The target was a glycosyltransferase family 4 protein from Methanosarcinales, possibly a single domain of it: MRILMLNYEYPPLGGGGSNACKYILKEFAKKNLEVDLVTSSSVNTFETEKMGSTISIYKLPVNKKDIHYWTQREIITYSLKAHSFIKNITKFRGSCS

The starting binder was an antibody Fv: VH: QVQLQQSGPELVRPGASVKMSCKASGYTFTEYFMHWVKQRPGQALEWIGMIIPLNGFATLNQKFRGKATLNVDKSSNTAYMQLSSLTSEDSAVYYCARDDVPSLYWGQGTTLTVSS VL: DIQMTQSPASLSASVGETVTITCRASENVRNRVTWYQQKQGKSPQLLVYNANNLAEGVPSRFSGSGSGTQFSLKINSLQPEDFGGYFCQHGWLIDITFGGGTKLEVK

Co-folded model of the target and the binder:
Amino acid sequence: MRILMLNYEYPPLGGGGSNACKYILKEFAKKNLEVDLVTSSSVNTFETEKMGSTISIYKLPVNKKDIHYWTQREIITYSLKAHSFIKNITKFRGSCS
Amino acid sequence: QVQLQQSGPELVRPGASVKMSCKASGYTFTEYFMHWVKQRPGQALEWIGMIIPLNGFATLNQKFRGKATLNVDKSSNTAYMQLSSLTSEDSAVYYCARDDVPSLYWGQGTTLTVSS
Amino acid sequence: DIQMTQSPASLSASVGETVTITCRASENVRNRVTWYQQKQGKSPQLLVYNANNLAEGVPSRFSGSGSGTQFSLKINSLQPEDFGGYFCQHGWLIDITFGGGTKLEVK
Repeated sequence: MRILMLNYEYPPLGGGGSNACKYILKEFAKKNLEVDLVTSSSVNTFETEKMGSTISIYKLPVNKKDIHYWTQREIITYSLKAHSFIKNITKFRGSCS
Repeated sequence: QVQLQQSGPELVRPGASVKMSCKASGYTFTEYFMHWVKQRPGQALEWIGMIIPLNGFATLNQKFRGKATLNVDKSSNTAYMQLSSLTSEDSAVYYCARDDVPSLYWGQGTTLTVSS
Repeated sequence: DIQMTQSPASLSASVGETVTITCRASENVRNRVTWYQQKQGKSPQLLVYNANNLAEGVPSRFSGSGSGTQFSLKINSLQPEDFGGYFCQHGWLIDITFGGGTKLEVK
């Protein structure tokens, strides 16, 4: 079973919510749960990160200006890009069982 | 049915650039990630990076940042890789491979020879 | 940063023998190991996925086993067409790692 997580912020972006996301992922990694996180990049490029063998983190470019504050435009940009992106990765969920 | 047809062999001089192609057929191009893999003669496979044809997003193995550039053309169902500033270390067979999670579906490879 | 350590690097055997090739992962990868055969000058061909699932059209003399960090590809009763290269893979989508490969040669 692969878990899809959506959170527009992940460290270094944001604050408490992004830190909580990272701690939850660390617990999932300890349990070897397969998780895809779709979040935002702190730079203006697509970035990826692995956490252990089972966590894949996709960081979408959202033209972020300040790492601690989110504008409505930036959140909307994330939402549109994430919507398009998750269609691309959800088709693999059955093949990983 | 499913086919990844890679461009023909390349013979180039050191310092040049080369662009090779991988034309997909028999499936919906935008539904799968595409990988590029390097194999020098008698050596193990190295993952170069991947590109997402739906949106053109790519990520590279750190070793290949500045060396490789990945692109797609959705209208022709073709993925491209450009290698720059070629040296003899770049002489290898290069594969495109569709990600079928958890395995890869491989193209036939493109041989690159960098020679004076 | 997952490393796949494959052994042996080369192996000599006769037709009819049984051989085993191993891959060791640097951390727990569940069952996410794939095995390929690669003849010289050819692209890789899928043998086994998810550690122990035989791909369509692959002879039943091939089998995979293992979980966690230790994985094996076994070839029973070698045939002349089985000599060539073999390697394992871990990962998908954003992180692909290959084992160093095994060259299986006729004795």

In the starting model, the heavy chain lay against a target helix bearing Phe85, Asn88, Lys91 and Phe92, and an adjacent hydrophobic patch of Phe46, Leu60 and Pro61. The light chain covered target strand residues Thr48, Lys50, Ser56 and Tyr58 and the loops around Glu34 and Ser53. Numbering is sequential along each chain. All structures and binding outcomes described here were computed, and none was measured.

## Round 1: heavy-chain 31 and 57

Heavy-chain p.Glu31Ala/p.Phe57Ser replaced a glutamate with a backbone hydrogen bond to target Lys91 and a ring resting on target Phe46, Leu60 and Pro61. Predicted binding deteriorated sharply, and no reliable complex emerged. Serine probably left the hydrophobic patch uncovered, although either replacement could have been responsible.

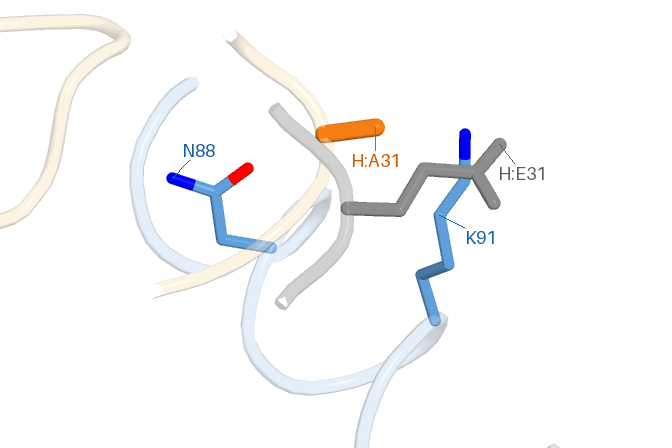
Heavy-chain p.Glu31Ala near target Asn88 and Lys91, with the old side chain gray, the new one orange and target residues blue. Only one of the repeated predictions is pictured each time, with dashes for its possible hydrogen bonds; the text follows the consensus of the predictions, so the two can differ.

## Round 2: heavy-chain 31, light-chain 95

Heavy-chain p.Glu31Asn/light-chain p.Asp95Tyr altered acidic residues touching target Lys91 and Lys50, respectively. By the model's reckoning, this variant was a far weaker binder than the current lead, still the starting design. It could not be docked convincingly, perhaps because both lysines had lost a nearby negative charge.

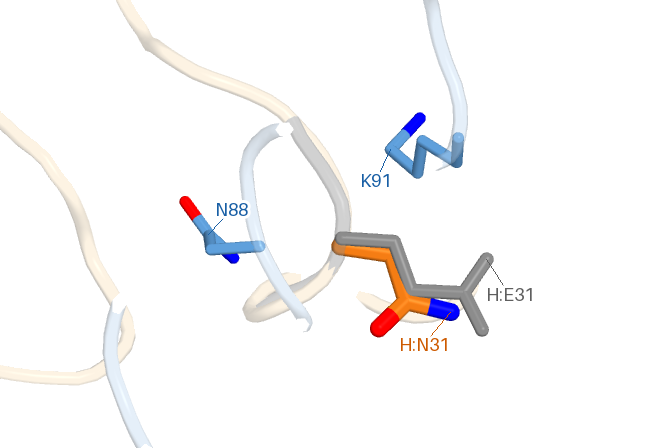
Heavy-chain p.Glu31Asn, overlaid on the earlier pose, near target Asn88 and Lys91.

## Round 3: heavy-chain 58 and 101

Heavy-chain p.Ala58Thr/p.Val101Leu changed an alanine that grazed target Phe46 and a valine that lay against target Phe92, with a backbone hydrogen bond to target Ser95. The pair probably made no difference to predicted binding and was not retained. Threonine remained peripheral, while leucine kept the Phe92 contact without the hydrogen bond, suggesting that this bond was dispensable.

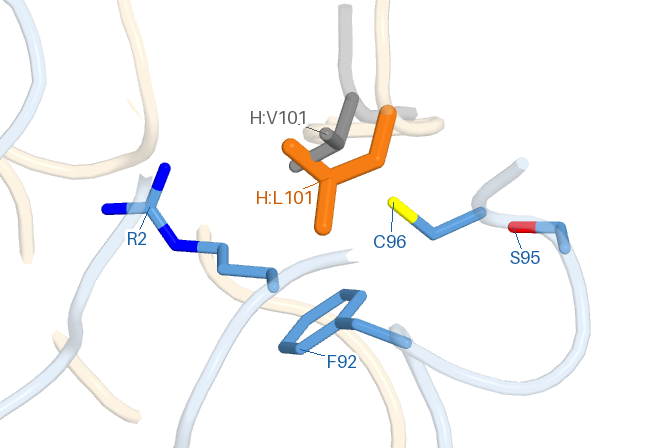
Heavy-chain p.Val101Leu near target Phe92, Ser95 and Cys96.

## Round 4: heavy-chain 57, light-chain 30

Heavy-chain p.Phe57Tyr/light-chain p.Arg30Ile involved the ring on the hydrophobic patch and an arginine that touched target Asn32 and Glu34, hydrogen-bonding to the Asn32 backbone. Predicted binding improved, and the variant became the current lead.

Tyrosine preserved the patch contacts, and isoleucine met both loop residues without the hydrogen bond. Heavy-chain Phe33 reached target Tyr58, while heavy-chain Arg65 lost a salt bridge to target Glu47. These shifts did not clearly explain the gain.

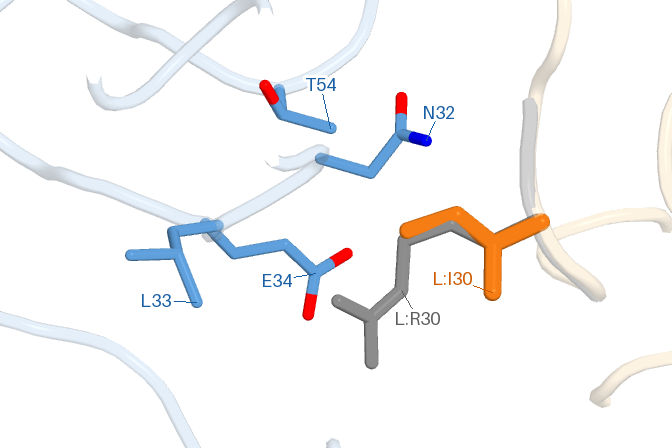
Light-chain p.Arg30Ile near target Asn32, Glu34 and Thr54.

## Round 5: heavy-chain 31 and 32

Heavy-chain p.Glu31Tyr/p.Tyr32Met replaced two neighbours that both contacted target Lys91. The model rated the variant a much weaker binder than the current lead and found no dependable pose. The lysine may have favoured the original arrangement, with an acid near its charged tip and a ring along its aliphatic stem.

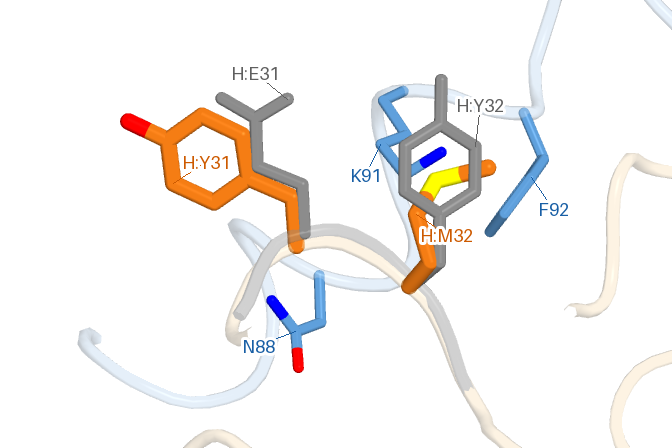
Heavy-chain p.Glu31Tyr/p.Tyr32Met, overlaid on the earlier pose, near target Asn88, Lys91 and Phe92.

## Round 6: heavy-chain 52, light-chain 92

Heavy-chain p.Ile52Val/light-chain p.Trp92Asp shortened a side chain touching target Phe46 and Phe85 and replaced a ring lying on target Cys96. The pair probably improved binding, according to the prediction, and was carried forward.

Asp92 formed a salt bridge with target Arg93. Val52 only brushed the helix, but heavy-chain Phe33 and Tyr57 now reached target Phe85, with Phe33 leaving target Tyr58. Either the charge pairing or the rearranged aromatic packing could have helped.

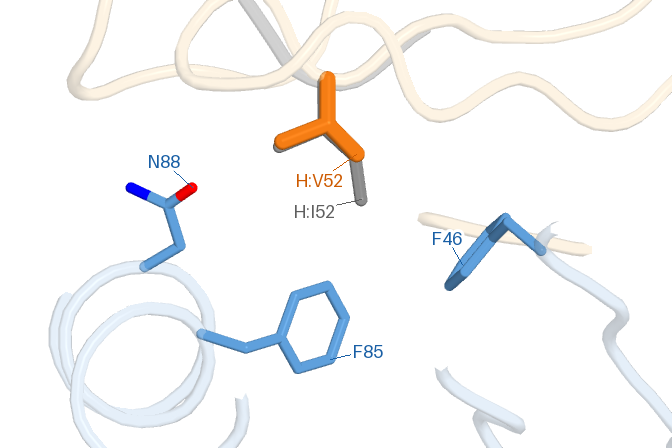
Heavy-chain p.Ile52Val near target Phe46, Phe85 and Asn88.

## Round 7: heavy-chain 32, light-chain 30

Heavy-chain p.Tyr32Phe/light-chain p.Ile30Pro altered a ring spanning target Lys91 and Phe92 and a side chain touching target Asn32, Glu34 and Thr54. Modelled binding deteriorated, and the current lead stood. The phenylalanine lost Lys91, the proline lost Asn32, and light-chain Arg32 came close to the like-charged target Arg2. Reduced packing and repulsion were both plausible costs.

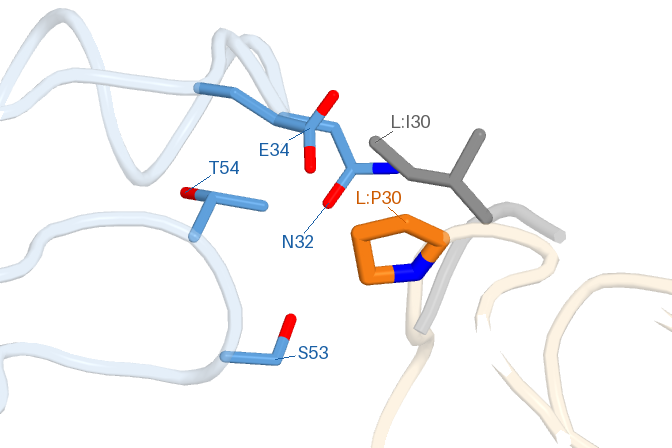
Light-chain p.Ile30Pro near target Asn32, Glu34 and Thr54.

## Round 8: heavy-chain 57, light-chain 94

Heavy-chain p.Tyr57Trp/light-chain p.Ile94Leu changed the ring on the hydrophobic patch and an isoleucine lying across target Thr48, Lys50, Ser56 and Tyr58. In the model, this variant bound about as well as the current lead, which was kept. Tryptophan held the patch and added target Lys81, whereas leucine lost Lys50. Both positions apparently tolerated related side chains, although opposing effects could have cancelled.

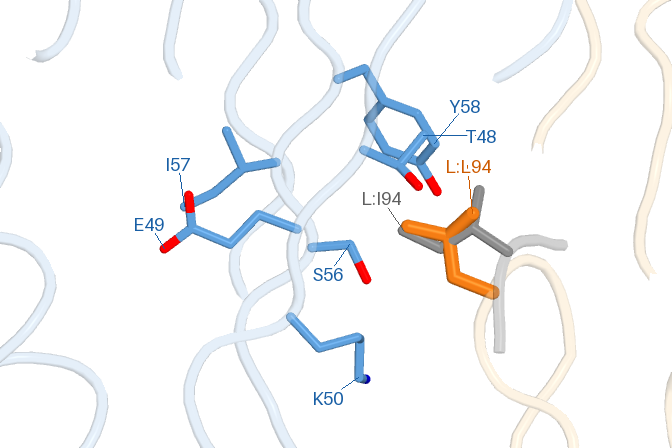
Light-chain p.Ile94Leu near target Thr48, Lys50, Ser56 and Tyr58.

## Round 9: heavy-chain 33, light-chain 93

Heavy-chain p.Phe33Trp/light-chain p.Leu93Trp enlarged one residue contacting target Phe85, Asn88 and Phe92 and another contacting target Arg93. The pair probably impaired binding severely, as the prediction yielded no credible complex. One or both indole rings may have been too bulky to fit against the helix.

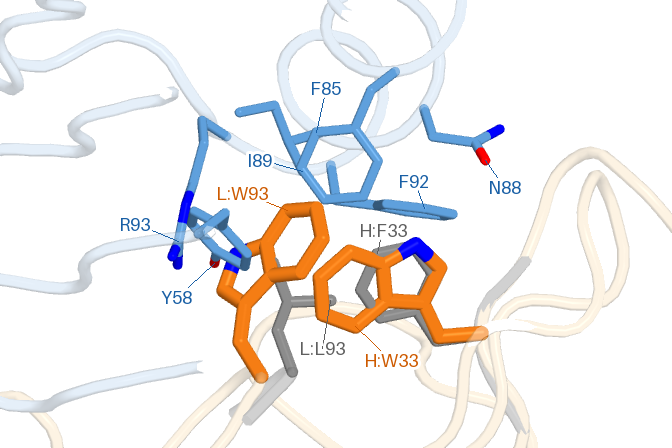
Heavy-chain p.Phe33Trp/light-chain p.Leu93Trp, overlaid on the earlier pose, near target Phe85, Asn88, Phe92 and Arg93.

## Round 10: heavy-chain 50, light-chain 95

Heavy-chain p.Met50Ser/light-chain p.Asp95Ser replaced residues resting on target Phe46 and Lys50, respectively. Computed binding improved, making this variant the current lead.

Heavy-chain Ser50 made no persistent contact, light-chain Ser95 still touched the lysine, and heavy-chain Val52 settled against target Asn88. Smaller side chains may have allowed closer seating. A negative charge at light-chain 95 was evidently unnecessary, which made tyrosine's bulk or the loss of heavy-chain Glu31 likelier explanations for round 2.

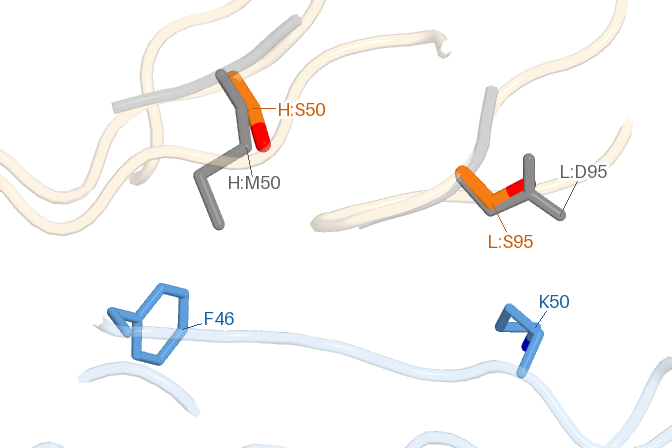
Heavy-chain p.Met50Ser/light-chain p.Asp95Ser near target Phe46 and Lys50.

## Round 11: heavy-chain 30, light-chain 95

Heavy-chain p.Thr30Gln/light-chain p.Ser95Gln lengthened a residue with a backbone hydrogen bond to target Asn88 and the serine beside target Lys50. The model judged the variant a weaker binder than the current lead, and it was set aside. Gln95 kept its lysine contact, but Gln30 and heavy-chain Val52 both disengaged from Asn88. That loss seemingly outweighed new light-chain contacts with target Ser53 and Arg93.

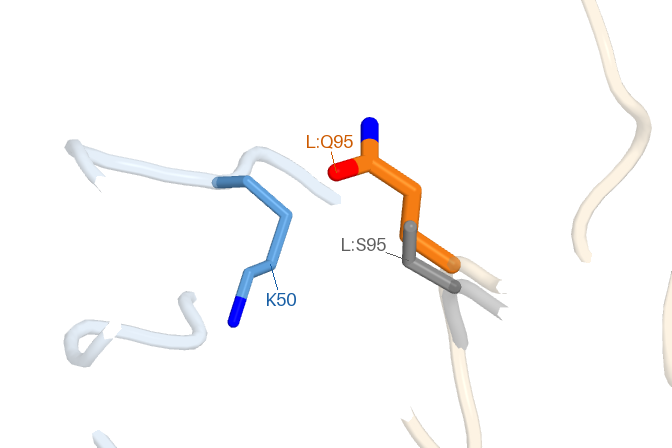
Light-chain p.Ser95Gln beside target Lys50.

## Round 12: heavy-chain 57, light-chain 32

Heavy-chain p.Tyr57Ala/light-chain p.Arg32His removed the ring covering target Phe46, Leu60, Pro61 and Phe85 and an arginine salt-bridged to target Glu34. The pair was predicted to impair binding greatly, leaving no trustworthy pose. Alanine could hardly cover the patch, and the shorter, mostly neutral histidine was unlikely to sustain the bridge.

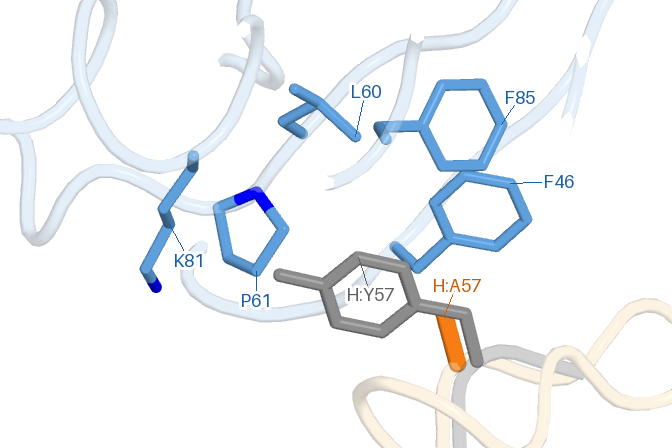
Heavy-chain p.Tyr57Ala near target Phe46, Leu60, Pro61 and Phe85.

## Round 13: light-chain 29 and 30

Light-chain p.Val29Thr/p.Ile30Phe altered a valine in marginal contact with target Ser53 and the isoleucine against target Asn32, Glu34 and Thr54. Predicted binding deteriorated steeply, and the binder's placement became uncertain. A rigid ring may have fitted these target loops poorly, or the polar threonine may have unsettled the binder's own loop.

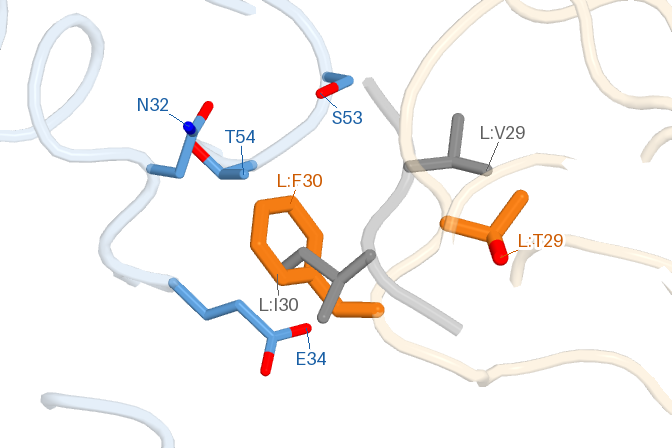
Light-chain p.Val29Thr/p.Ile30Phe near target Asn32, Glu34, Ser53 and Thr54.

## Round 14: heavy-chain 31, light-chain 27

Heavy-chain p.Glu31Trp/light-chain p.Glu27Thr replaced one glutamate now salt-bridged to target Lys91 and another that skimmed target Gly52 and Ser53. By the model's estimate, the variant bound far more weakly than the current lead and had no well-defined pose. Losing the bridge was the likelier cause, since small, polar and aromatic replacements of Glu31 had all accompanied large declines.

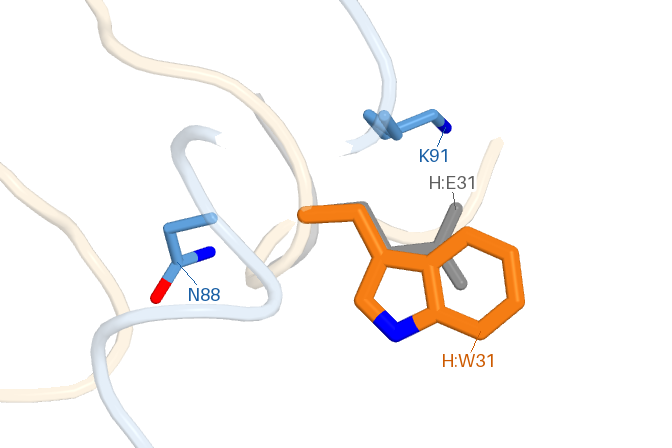
Heavy-chain p.Glu31Trp, overlaid on the earlier pose, near target Asn88 and Lys91.

## Round 15: heavy-chain 57, light-chain 92

Heavy-chain p.Tyr57Lys/light-chain p.Asp92Lys changed the ring on the hydrophobic patch and an aspartate by then only loosely touching target Arg93. Modelling indicated that the pair probably impaired binding heavily, and no convincing complex formed. One lysine would have brought charge onto a nonpolar surface, and the other may have repelled the arginine.

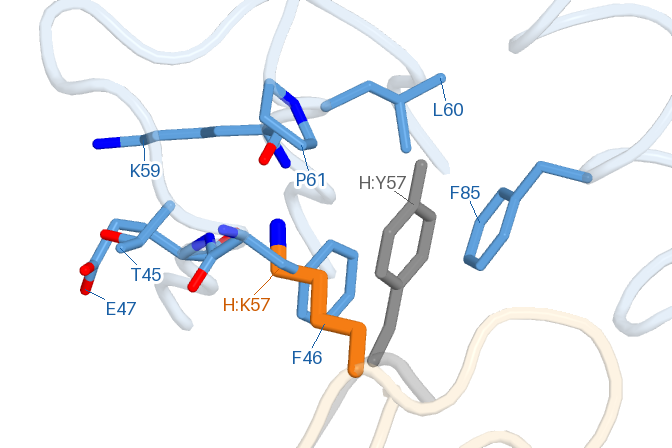
Heavy-chain p.Tyr57Lys, overlaid on the earlier pose, near target Phe46, Leu60, Pro61 and Phe85.

## Round 16: heavy-chain 32, light-chain 95

Heavy-chain p.Tyr32Gln/light-chain p.Ser95Ile replaced a tyrosine that hydrogen-bonded to target Lys91 and lay against it and Phe92, along with the serine at target Lys50. Expected binding deteriorated markedly, with no reliable docking. Glutamine lacked the aromatic surface, and isoleucine may have crowded a position suited to short polar residues.

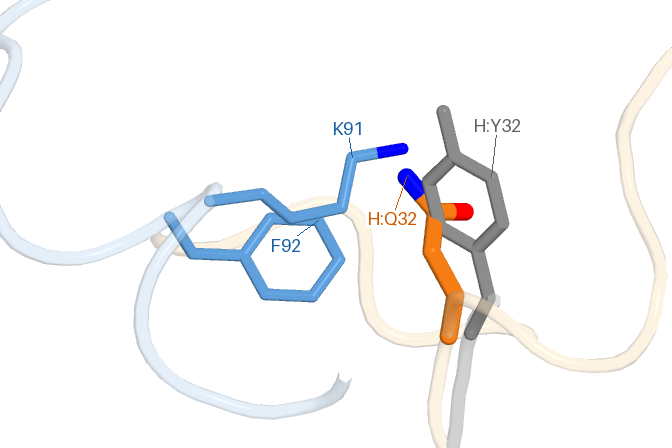
Heavy-chain p.Tyr32Gln, overlaid on the earlier pose, near target Lys91 and Phe92.

## The resulting design

The best design was that of round 10, combining heavy-chain p.Met50Ser/p.Ile52Val/p.Phe57Tyr with light-chain p.Arg30Ile/p.Trp92Asp/p.Asp95Ser. Its interface was modelled with confidence, and its predicted binding was far better than at the start.

Its sequence was: VH: QVQLQQSGPELVRPGASVKMSCKASGYTFTEYFMHWVKQRPGQALEWIGSIVPLNGYATLNQKFRGKATLNVDKSSNTAYMQLSSLTSEDSAVYYCARDDVPSLYWGQGTTLTVSS VL: DIQMTQSPASLSASVGETVTITCRASENVINRVTWYQQKQGKSPQLLVYNANNLAEGVPSRFSGSGSGTQFSLKINSLQPEDFGGYFCQHGDLISITFGGGTKLEVK

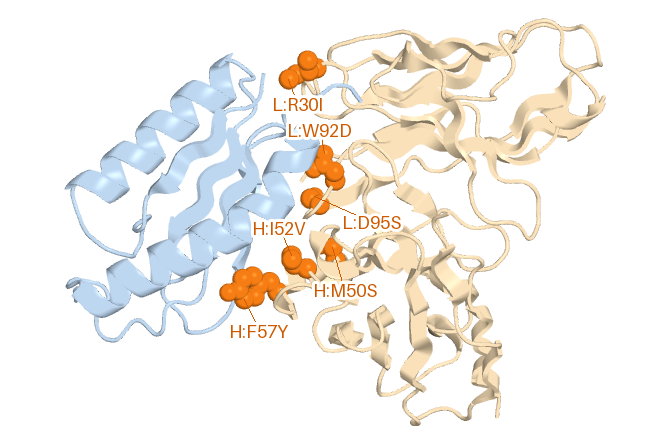
The final complex, with the target pale blue, the binder pale orange and side chains that differ from the start as orange spheres.

## What the predictions favoured

Because replacements came in pairs, each positional preference remained an inference. The predictions favoured an aromatic ring at heavy-chain 57 over target Phe46, Leu60, Pro61 and Phe85, and heavy-chain Glu31 and Tyr32 around target Lys91. Heavy-chain Thr30, Phe33 and Val52 met target Asn88, while valine or leucine at heavy-chain 101 covered target Phe92, and a small serine sufficed at heavy-chain 50.

On the light chain, they favoured Ile30 and a positive Arg32 at target Glu34, a branched aliphatic residue at 94 across the strands, and a small polar residue at 95 beside target Lys50. Aspartate suited position 92, although its salt bridge did not persist.

The predictions argued against non-aromatic residues at heavy-chain 57 and against replacing heavy-chain Glu31 or Tyr32. More tentatively, they disfavoured tryptophan at heavy-chain 33 or light-chain 93, proline or phenylalanine at light-chain 30, larger residues at light-chain 95, and positive charge facing target Arg93.